# Fitting a Minibinder to an Acidic Helix and Its Flanking Loops

How do you bind a surface where greasy side chains sit among acids? Covering tryptophan or methionine is usually favorable, but stripping water from a neighboring carboxylate is costly unless a polar partner takes its place. That was the problem posed by our target, a thioredoxin-like fold domain-containing protein from a marine sediment metagenome. Every structure and binding outcome here was computed, so treat them as plausible estimates rather than measurements.

The target sequence: MNLVLFTGNDCEPCQEVEEAFKKRFKEELDSGEADIVNLDEEEDAQQFWMENELPLAPTMIVVSDKKKLVTILDPKELLEGVSEEAKK

The starting minibinder, 91 residues long: MKREELISLFKEHLVELKQVKSPEELMEIIKYFFSEIKNNNLRDLDSGKKMLKALFKAYISLRQKDYGVDYEEIVEVLIEALEELIKELEN

Co-folded model of the target and the binder:
Amino acid sequence: MNLVLFTGNDCEPCQEVEEAFKKRFKEELDSGEADIVNLDEEEDAQQFWMENELPLAPTMIVVSDKKKLVTILDPKELLEGVSEEAKK
Amino acid sequence: MKREELISLFKEHLVELKQVKSPEELMEIIKYFFSEIKNNNLRDLDSGKKMLKALFKAYISLRQKDYGVDYEEIVEVLIEALEELIKELEN
């Protein structure tokens, strides 16, 4: 199971989400269990995104080992989770 | 696939694009064209790259907007891009 964050060029809301994602999932990014993909730079990602009818960037998803969509997560929950950790 | 077969295929799809009647149908056509251009390695052509970008931009626009005047403009942009790709394949 891999966690993927889709970003894009000229995506103002993507910057805050990407920073939170890098902070929250640093270990998973280092191990390859998480990835950040720029949708405007990757044609295979564009195809996957269109075929699965995913939300506009920023978009956070879980994929299986066979690269099938498992679930779509709300990237705002990542920002909410960071705020809750800061309270502790 | 041979170049002559690709040209014939894309000319048939040009007719389909000109006859599209709904945004939902257009989004399905966009996915199909994108897959065909990738599978035949047409991104190596300047017109192929432009077509892929046009297809992706059109899909985003359909996801973001109501369909009035913008829908017809989207279809025209895709038709022009496909005509350029066909012309390059014919040369």

The site comprised a target helix carrying Glu43, Asp44, Gln46, Gln47, Trp49, Met50 and Glu51, with Leu39 and Asp40 in one flanking loop and Glu53 through Leu56 in the other. The binder faced it with helices 2 and 3. Each candidate was made from, and compared with, the best design so far, which I will call the baseline.

## Helix 3 and the target's nonpolar side chains

In the Gln64Val candidate, predicted recognition of the target was poorer than in the baseline. Binder Gln64, on helix 3, had rested against target Leu56, and valine did the same. The contacts therefore did not explain the decline, and glutamine stayed.

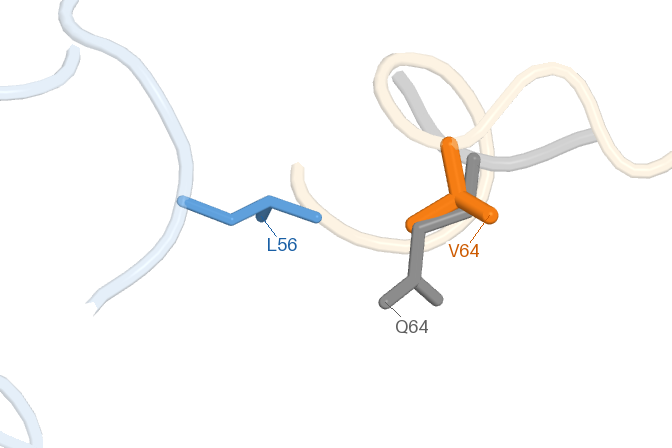
Gln64Val beside target Leu56, with the old side chain in gray, the new one in orange and the target residue in blue. Here and below, any dashes link polar atoms that lie close in one sampled model; the text counts only contacts that most of the models share.

The Tyr59Ile candidate's modelled grip was far looser than before. Tyr59, also on helix 3, had covered target Trp49 and Met50 and hydrogen-bonded to the Met50 backbone. With isoleucine, the binder could not be placed reliably. Perhaps a short side chain that branches near the backbone could not reach across that patch.

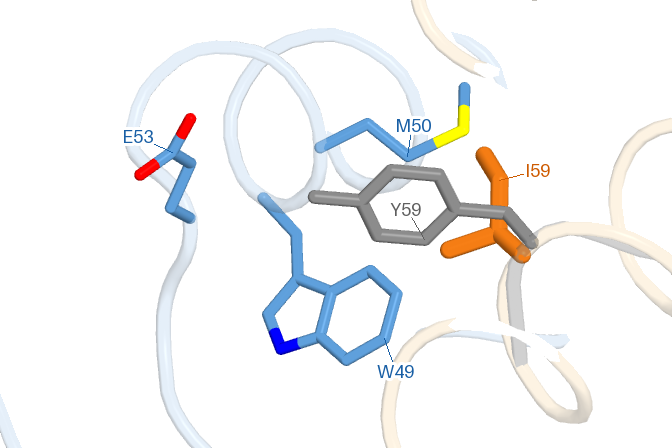
Tyr59Ile, laid onto the earlier design's pose, with target Trp49, Met50 and Glu53.

Two mutations were then made together, Lys31Arg and Tyr59Met, and the predicted outcome was a steep decline. Lys31, on helix 2, had touched target Met50 and formed a salt bridge with Glu53, so both mutations altered partners of Met50. No trustworthy arrangement emerged, and this candidate alone could not assign the blame. The starting design remained the baseline.

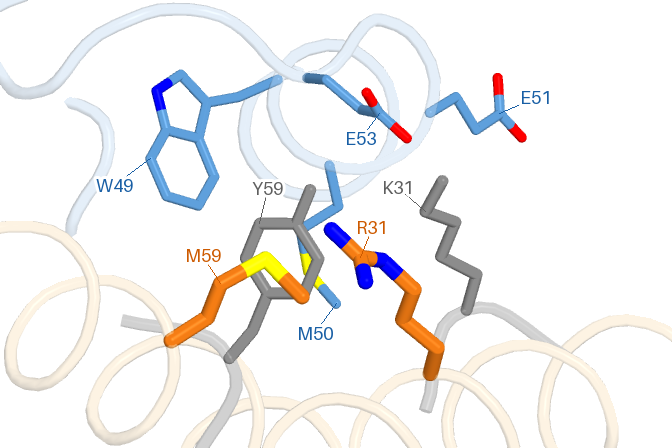
Lys31Arg and Tyr59Met with target Trp49, Met50, Glu51 and Glu53.

## The acidic patch and the binder's outer surface

Candidate Lys38Met behaved as an improved binder in the prediction. On helix 2, Lys38 had lain against target Glu43, Asp44 and Gln47, with a salt bridge to Asp44 and a hydrogen bond to Gln47. Methionine gave up both polar links but kept the packing, while binder Phe56 gained contact with target Asp40. Plausibly, those links had not repaid the cost of partly dehydrating lysine's charge. Met38 was carried forward.

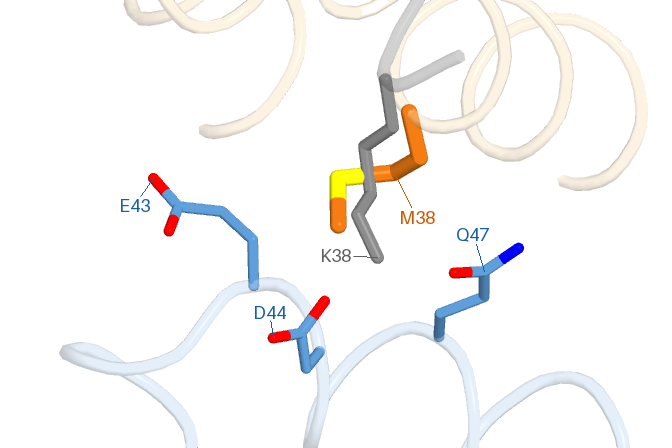
Lys38Met with target Glu43, Asp44 and Gln47.

In the Glu72Lys candidate, the binder's computed hold was stronger. Position 72, on helix 4, made no lasting target contact with either side chain. Elsewhere, binder Ser35 gained a hydrogen bond to target Gln47, and binder Phe56 renewed its contact with Met50. Reversing a negative charge may have helped at a distance against an acidic target, though no direct contact showed this. Lys72 joined the baseline.

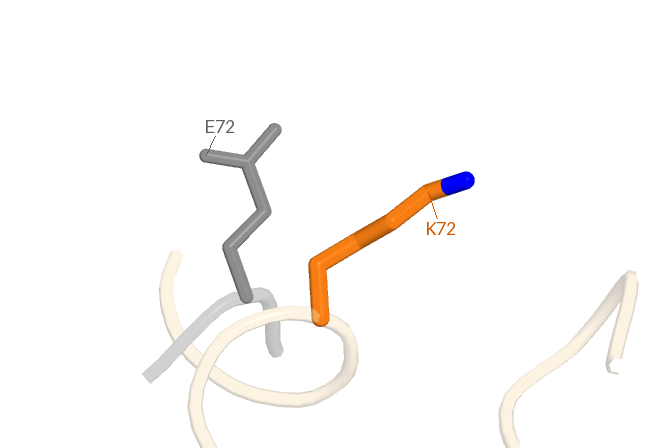
Glu72Lys, with no target residue near enough to be drawn.

With Phe56Tyr and Ile60Lys together, the predicted interaction gained strength over the baseline. Both sat on helix 3. Tyr56 kept the ring's contacts with target Leu39, Asp40, Gln46 and Trp49, lost Met50, and added a hydrogen bond to Asp40. Lys60 leaned on Trp49, as isoleucine had, and added a salt bridge to Asp40. Binder Ser35 also bonded to target Glu51, and binder Gln64 again met Leu56.

Notice that each new side chain offered both a nonpolar body for the tryptophan and a polar tip for the aspartate. That may explain the gain, but neither mutation could be credited alone. Both were kept.

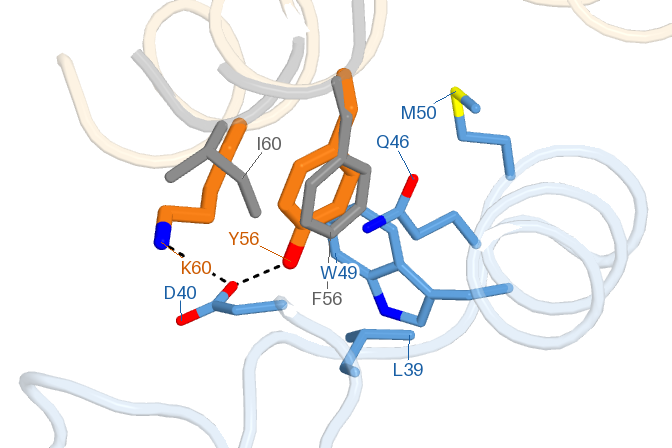
Phe56Tyr and Ile60Lys with target Leu39, Asp40, Gln46, Trp49 and Met50.

## The two loops and the helix between them

In the Arg63Val candidate, predicted recognition was about equal to the baseline's. Arg63, on helix 3, had hydrogen-bonded to the backbone of target Leu54. Valine touched Leu56 instead, and binder Ser35 lost its bonds to target Gln47 and Glu51. The new packing may have offset those losses, but without a gain, arginine stayed.

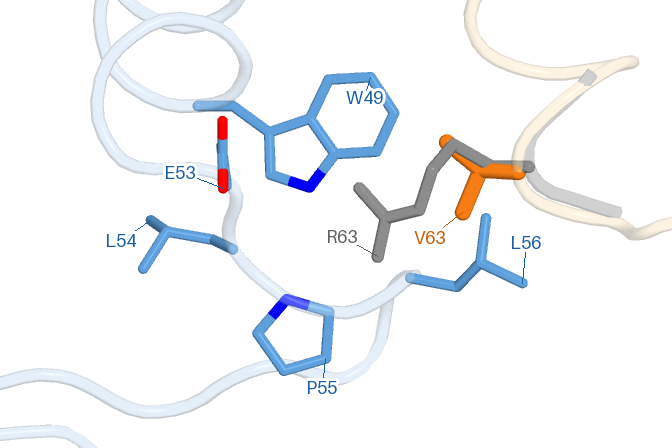
Arg63Val with target Trp49 and the loop from Glu53 to Leu56.

The Tyr56Gln candidate's computed grip was looser than before. Glutamine preserved the hydrogen bond to target Asp40 and the contact with Gln46, but no longer covered Leu39 or Trp49. A new bond from binder Lys60 to the backbone of target Asn9 did not make up the difference. This suggested that the ring's broad surface mattered beyond its hydrogen bond.

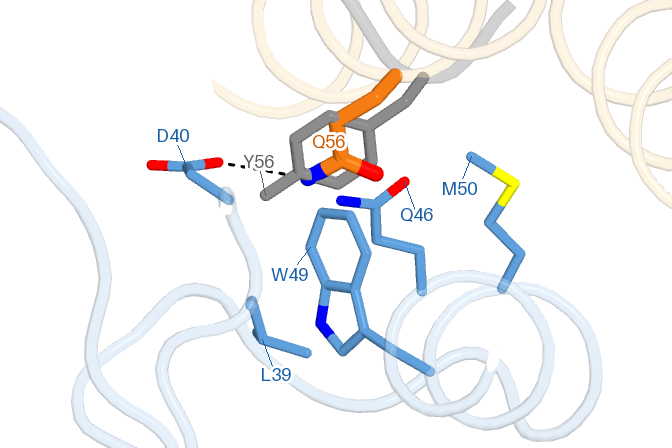
Tyr56Gln with target Leu39, Asp40, Gln46, Trp49 and Met50.

Next came Tyr56Arg together with Tyr59His, and predicted binding fell sharply. Both tyrosines had contacted target Trp49, with Tyr56 extending toward Leu39 and Asp40, and Tyr59 toward Met50. Arginine can pair with aspartate and histidine is aromatic, yet the complex was too uncertain to interpret. The two effects could not be separated, and neither mutation was kept.

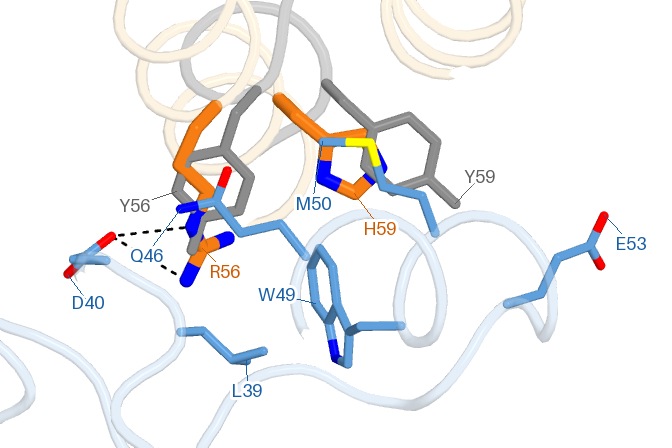
Tyr56Arg and Tyr59His with target Leu39, Asp40, Gln46, Trp49, Met50 and Glu53.

Candidate Arg43Lys was predicted to bind much like the baseline. Arg43, in a binder loop, had by this stage formed a salt bridge with target Asp44, whereas lysine found no consistent partner. Apparently that bridge contributed little, or a nearby positive charge was enough. Arginine was retained.

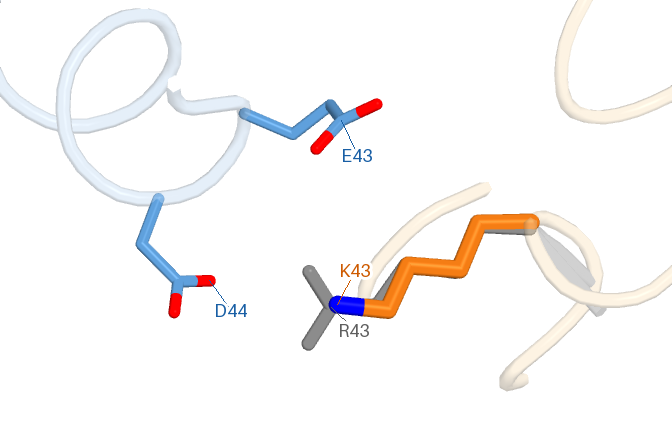
Binder Arg43Lys with target Glu43 and Asp44.

In the Arg63Met candidate, the modelled hold was essentially unchanged. Methionine exchanged the hydrogen bond to the target's Leu54 backbone for packing against Trp49 and Leu56. Once more, nonpolar contact seemed worth about as much as the bond it replaced, and the baseline stood.

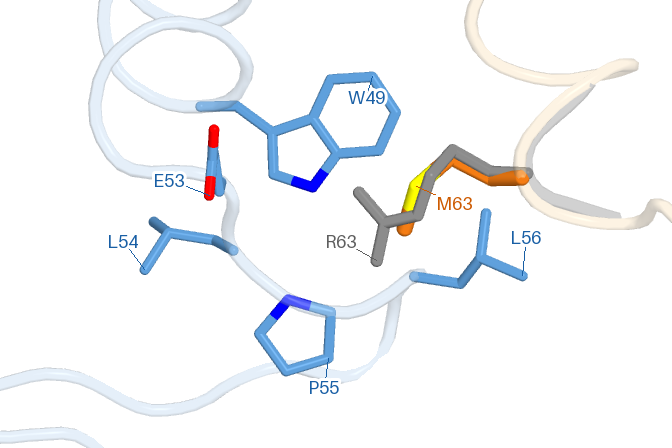
Arg63Met with target Trp49, Glu53, Leu54, Pro55 and Leu56.

The Phe34Lys candidate's predicted interaction lost strength against the baseline. From helix 2, Phe34 had spread across target Glu43, Gln46, Gln47 and Met50. Lysine still lay along the last three and hydrogen-bonded to the Glu43 backbone, while binder Ser35 lost its hydrogen bonds. A thin, flexible, charged chain probably filled this space less well than a flat ring.

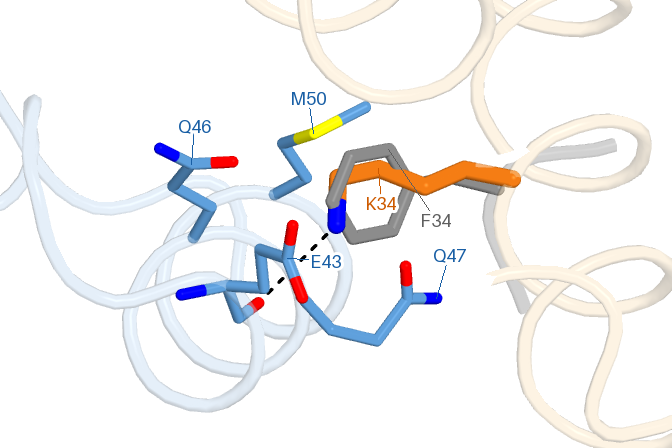
Phe34Lys with target Glu43, Gln46, Gln47 and Met50.

With Arg63Leu, computed recognition roughly matched the baseline's, so the mutation was not adopted. Like methionine, leucine replaced the bond to target Leu54 with contacts to Trp49 and Leu56. Binder Ser35 again lost its hydrogen bonds without an evident penalty, which suggested that they were dispensable.

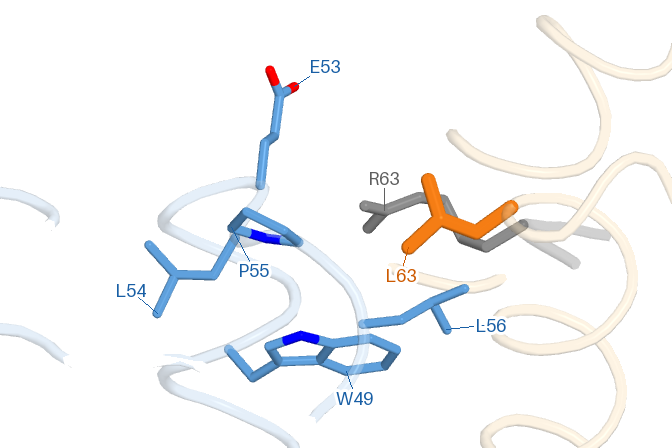
Arg63Leu with target Trp49 and the loop from Glu53 to Leu56.

## The surface around target Met50

The Ser35Thr candidate's predicted grip was neither clearly tighter nor looser. Serine, on helix 2, had hydrogen-bonded to target Gln47 and Glu51, and threonine kept only the Glu51 bond. The link to Gln47 thus appeared to matter little, as is common where water can substitute. Serine stayed.

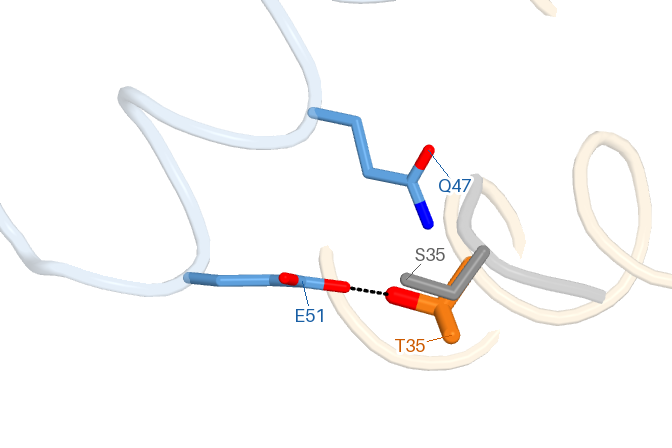
Ser35Thr with target Gln47 and Glu51.

Tyr59Met was then made on its own, and the computed outcome was no appreciable change. Methionine covered target Trp49 and Met50 just as tyrosine had; the tyrosine's original backbone hydrogen bond was already absent from this baseline. Around it, binder Phe34 traded target Glu43 for Glu51, and binder Arg43 and Leu52 reached target Gln47. Binder Lys31 left Met50, and binder Glu28 was no longer close to target Glu53.

A long, unbranched, nonpolar chain could apparently stand in for the ring. That cast suspicion on Lys31Arg in the earlier pair, although the baseline had changed in between. Tyr59 was retained.

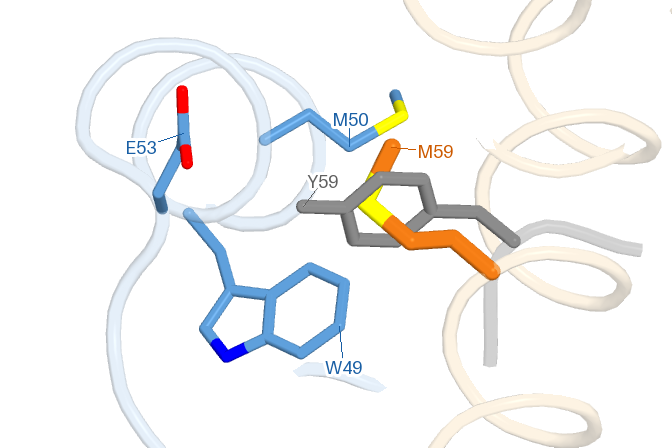
Tyr59Met with target Trp49, Met50 and Glu53.

Candidate Glu28Asn behaved, in the prediction, as roughly equivalent to the baseline. Glu28, on helix 2, had placed a negative charge near target Glu53. Asparagine removed that pairing and made no stable contact, while binder Asn39 gained a hydrogen bond to target Gln47. The repulsion had presumably been mild, and the mutation was left behind.

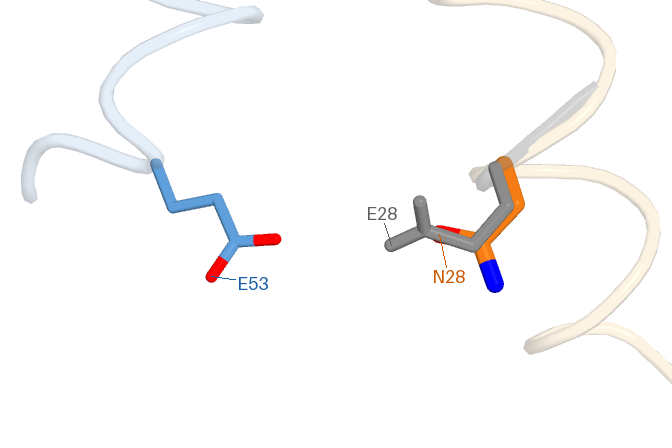
Glu28Asn with target Glu53.

In the Phe34Ile candidate, the predicted hold was far weaker. Isoleucine kept target Gln47 and Met50 but lost Glu43 and Gln46, and the hydrogen bonds from binder Ser35 disappeared. Taken with the lysine result, this suggested that reach and shape mattered here, and that hydrophobicity alone was insufficient.

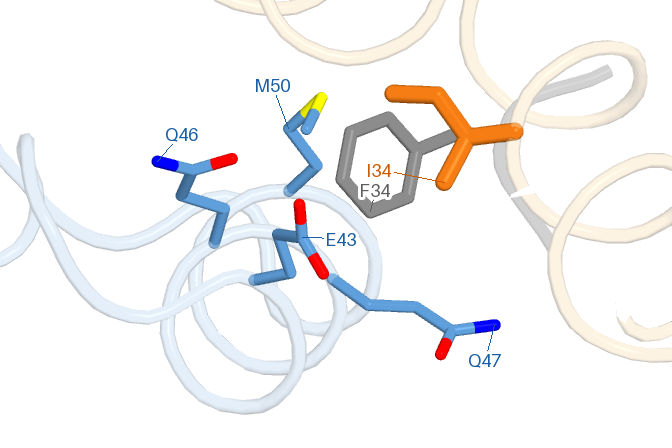
Phe34Ile with target Glu43, Gln46, Gln47 and Met50.

The Tyr56Thr candidate's modelled interaction lost strength against the baseline. Threonine hydrogen-bonded to target Gln46 and touched Gln46 and Met50, but gave up Leu39, Asp40 and Trp49. Binder Ser35 also lost its bonds. As with glutamine, a smaller polar side chain seemed unable to span from the target's loop to its helix.

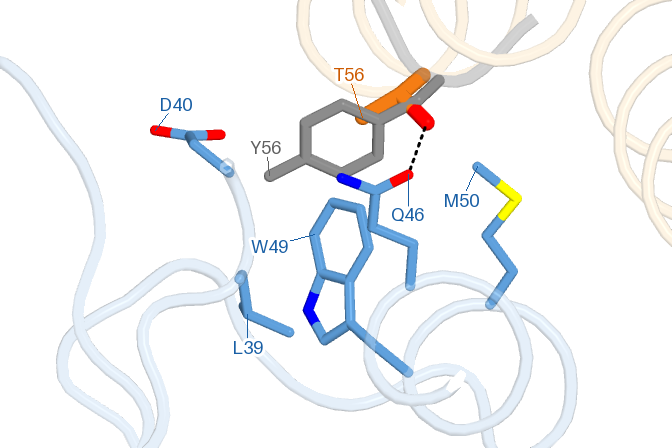
Tyr56Thr with target Leu39, Asp40, Gln46, Trp49 and Met50.

## The interface as a whole

The best design carried Lys38Met, Phe56Tyr, Ile60Lys and Glu72Lys. It was predicted to bind far better than the starting design, and its interface was modelled with confidence.

Its sequence: MKREELISLFKEHLVELKQVKSPEELMEIIKYFFSEIMNNNLRDLDSGKKMLKALYKAYKSLRQKDYGVDYKEIVEVLIEALEELIKELEN

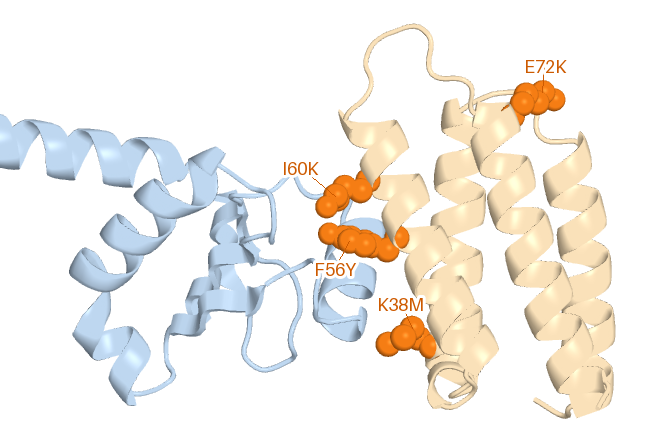
The final complex, with the target in pale blue, the binder in pale orange and the side chains that differ from the start as orange spheres.

So what did this target want? The predictions favored large side chains at binder positions 34, 56 and 59, packed around target Gln46, Trp49 and Met50. That meant phenylalanine at 34, an aromatic ring at 56, and tyrosine or, in the improved background, methionine at 59. They also favored Tyr56 and Lys60 as a pair engaging target Asp40 and Trp49, neutral methionine over lysine at 38, and lysine over glutamate at the distant position 72. Binder positions 28, 35, 43 and 63 tolerated the mutations tried, without benefit.

The predictions argued against isoleucine or lysine at 34, small polar residues at 56, isoleucine at 59 and valine at 64, as well as the pairs Arg31 with Met59 and Arg56 with His59. On this acidic surface, they favored polar contacts that were added while the broad packing stayed in place.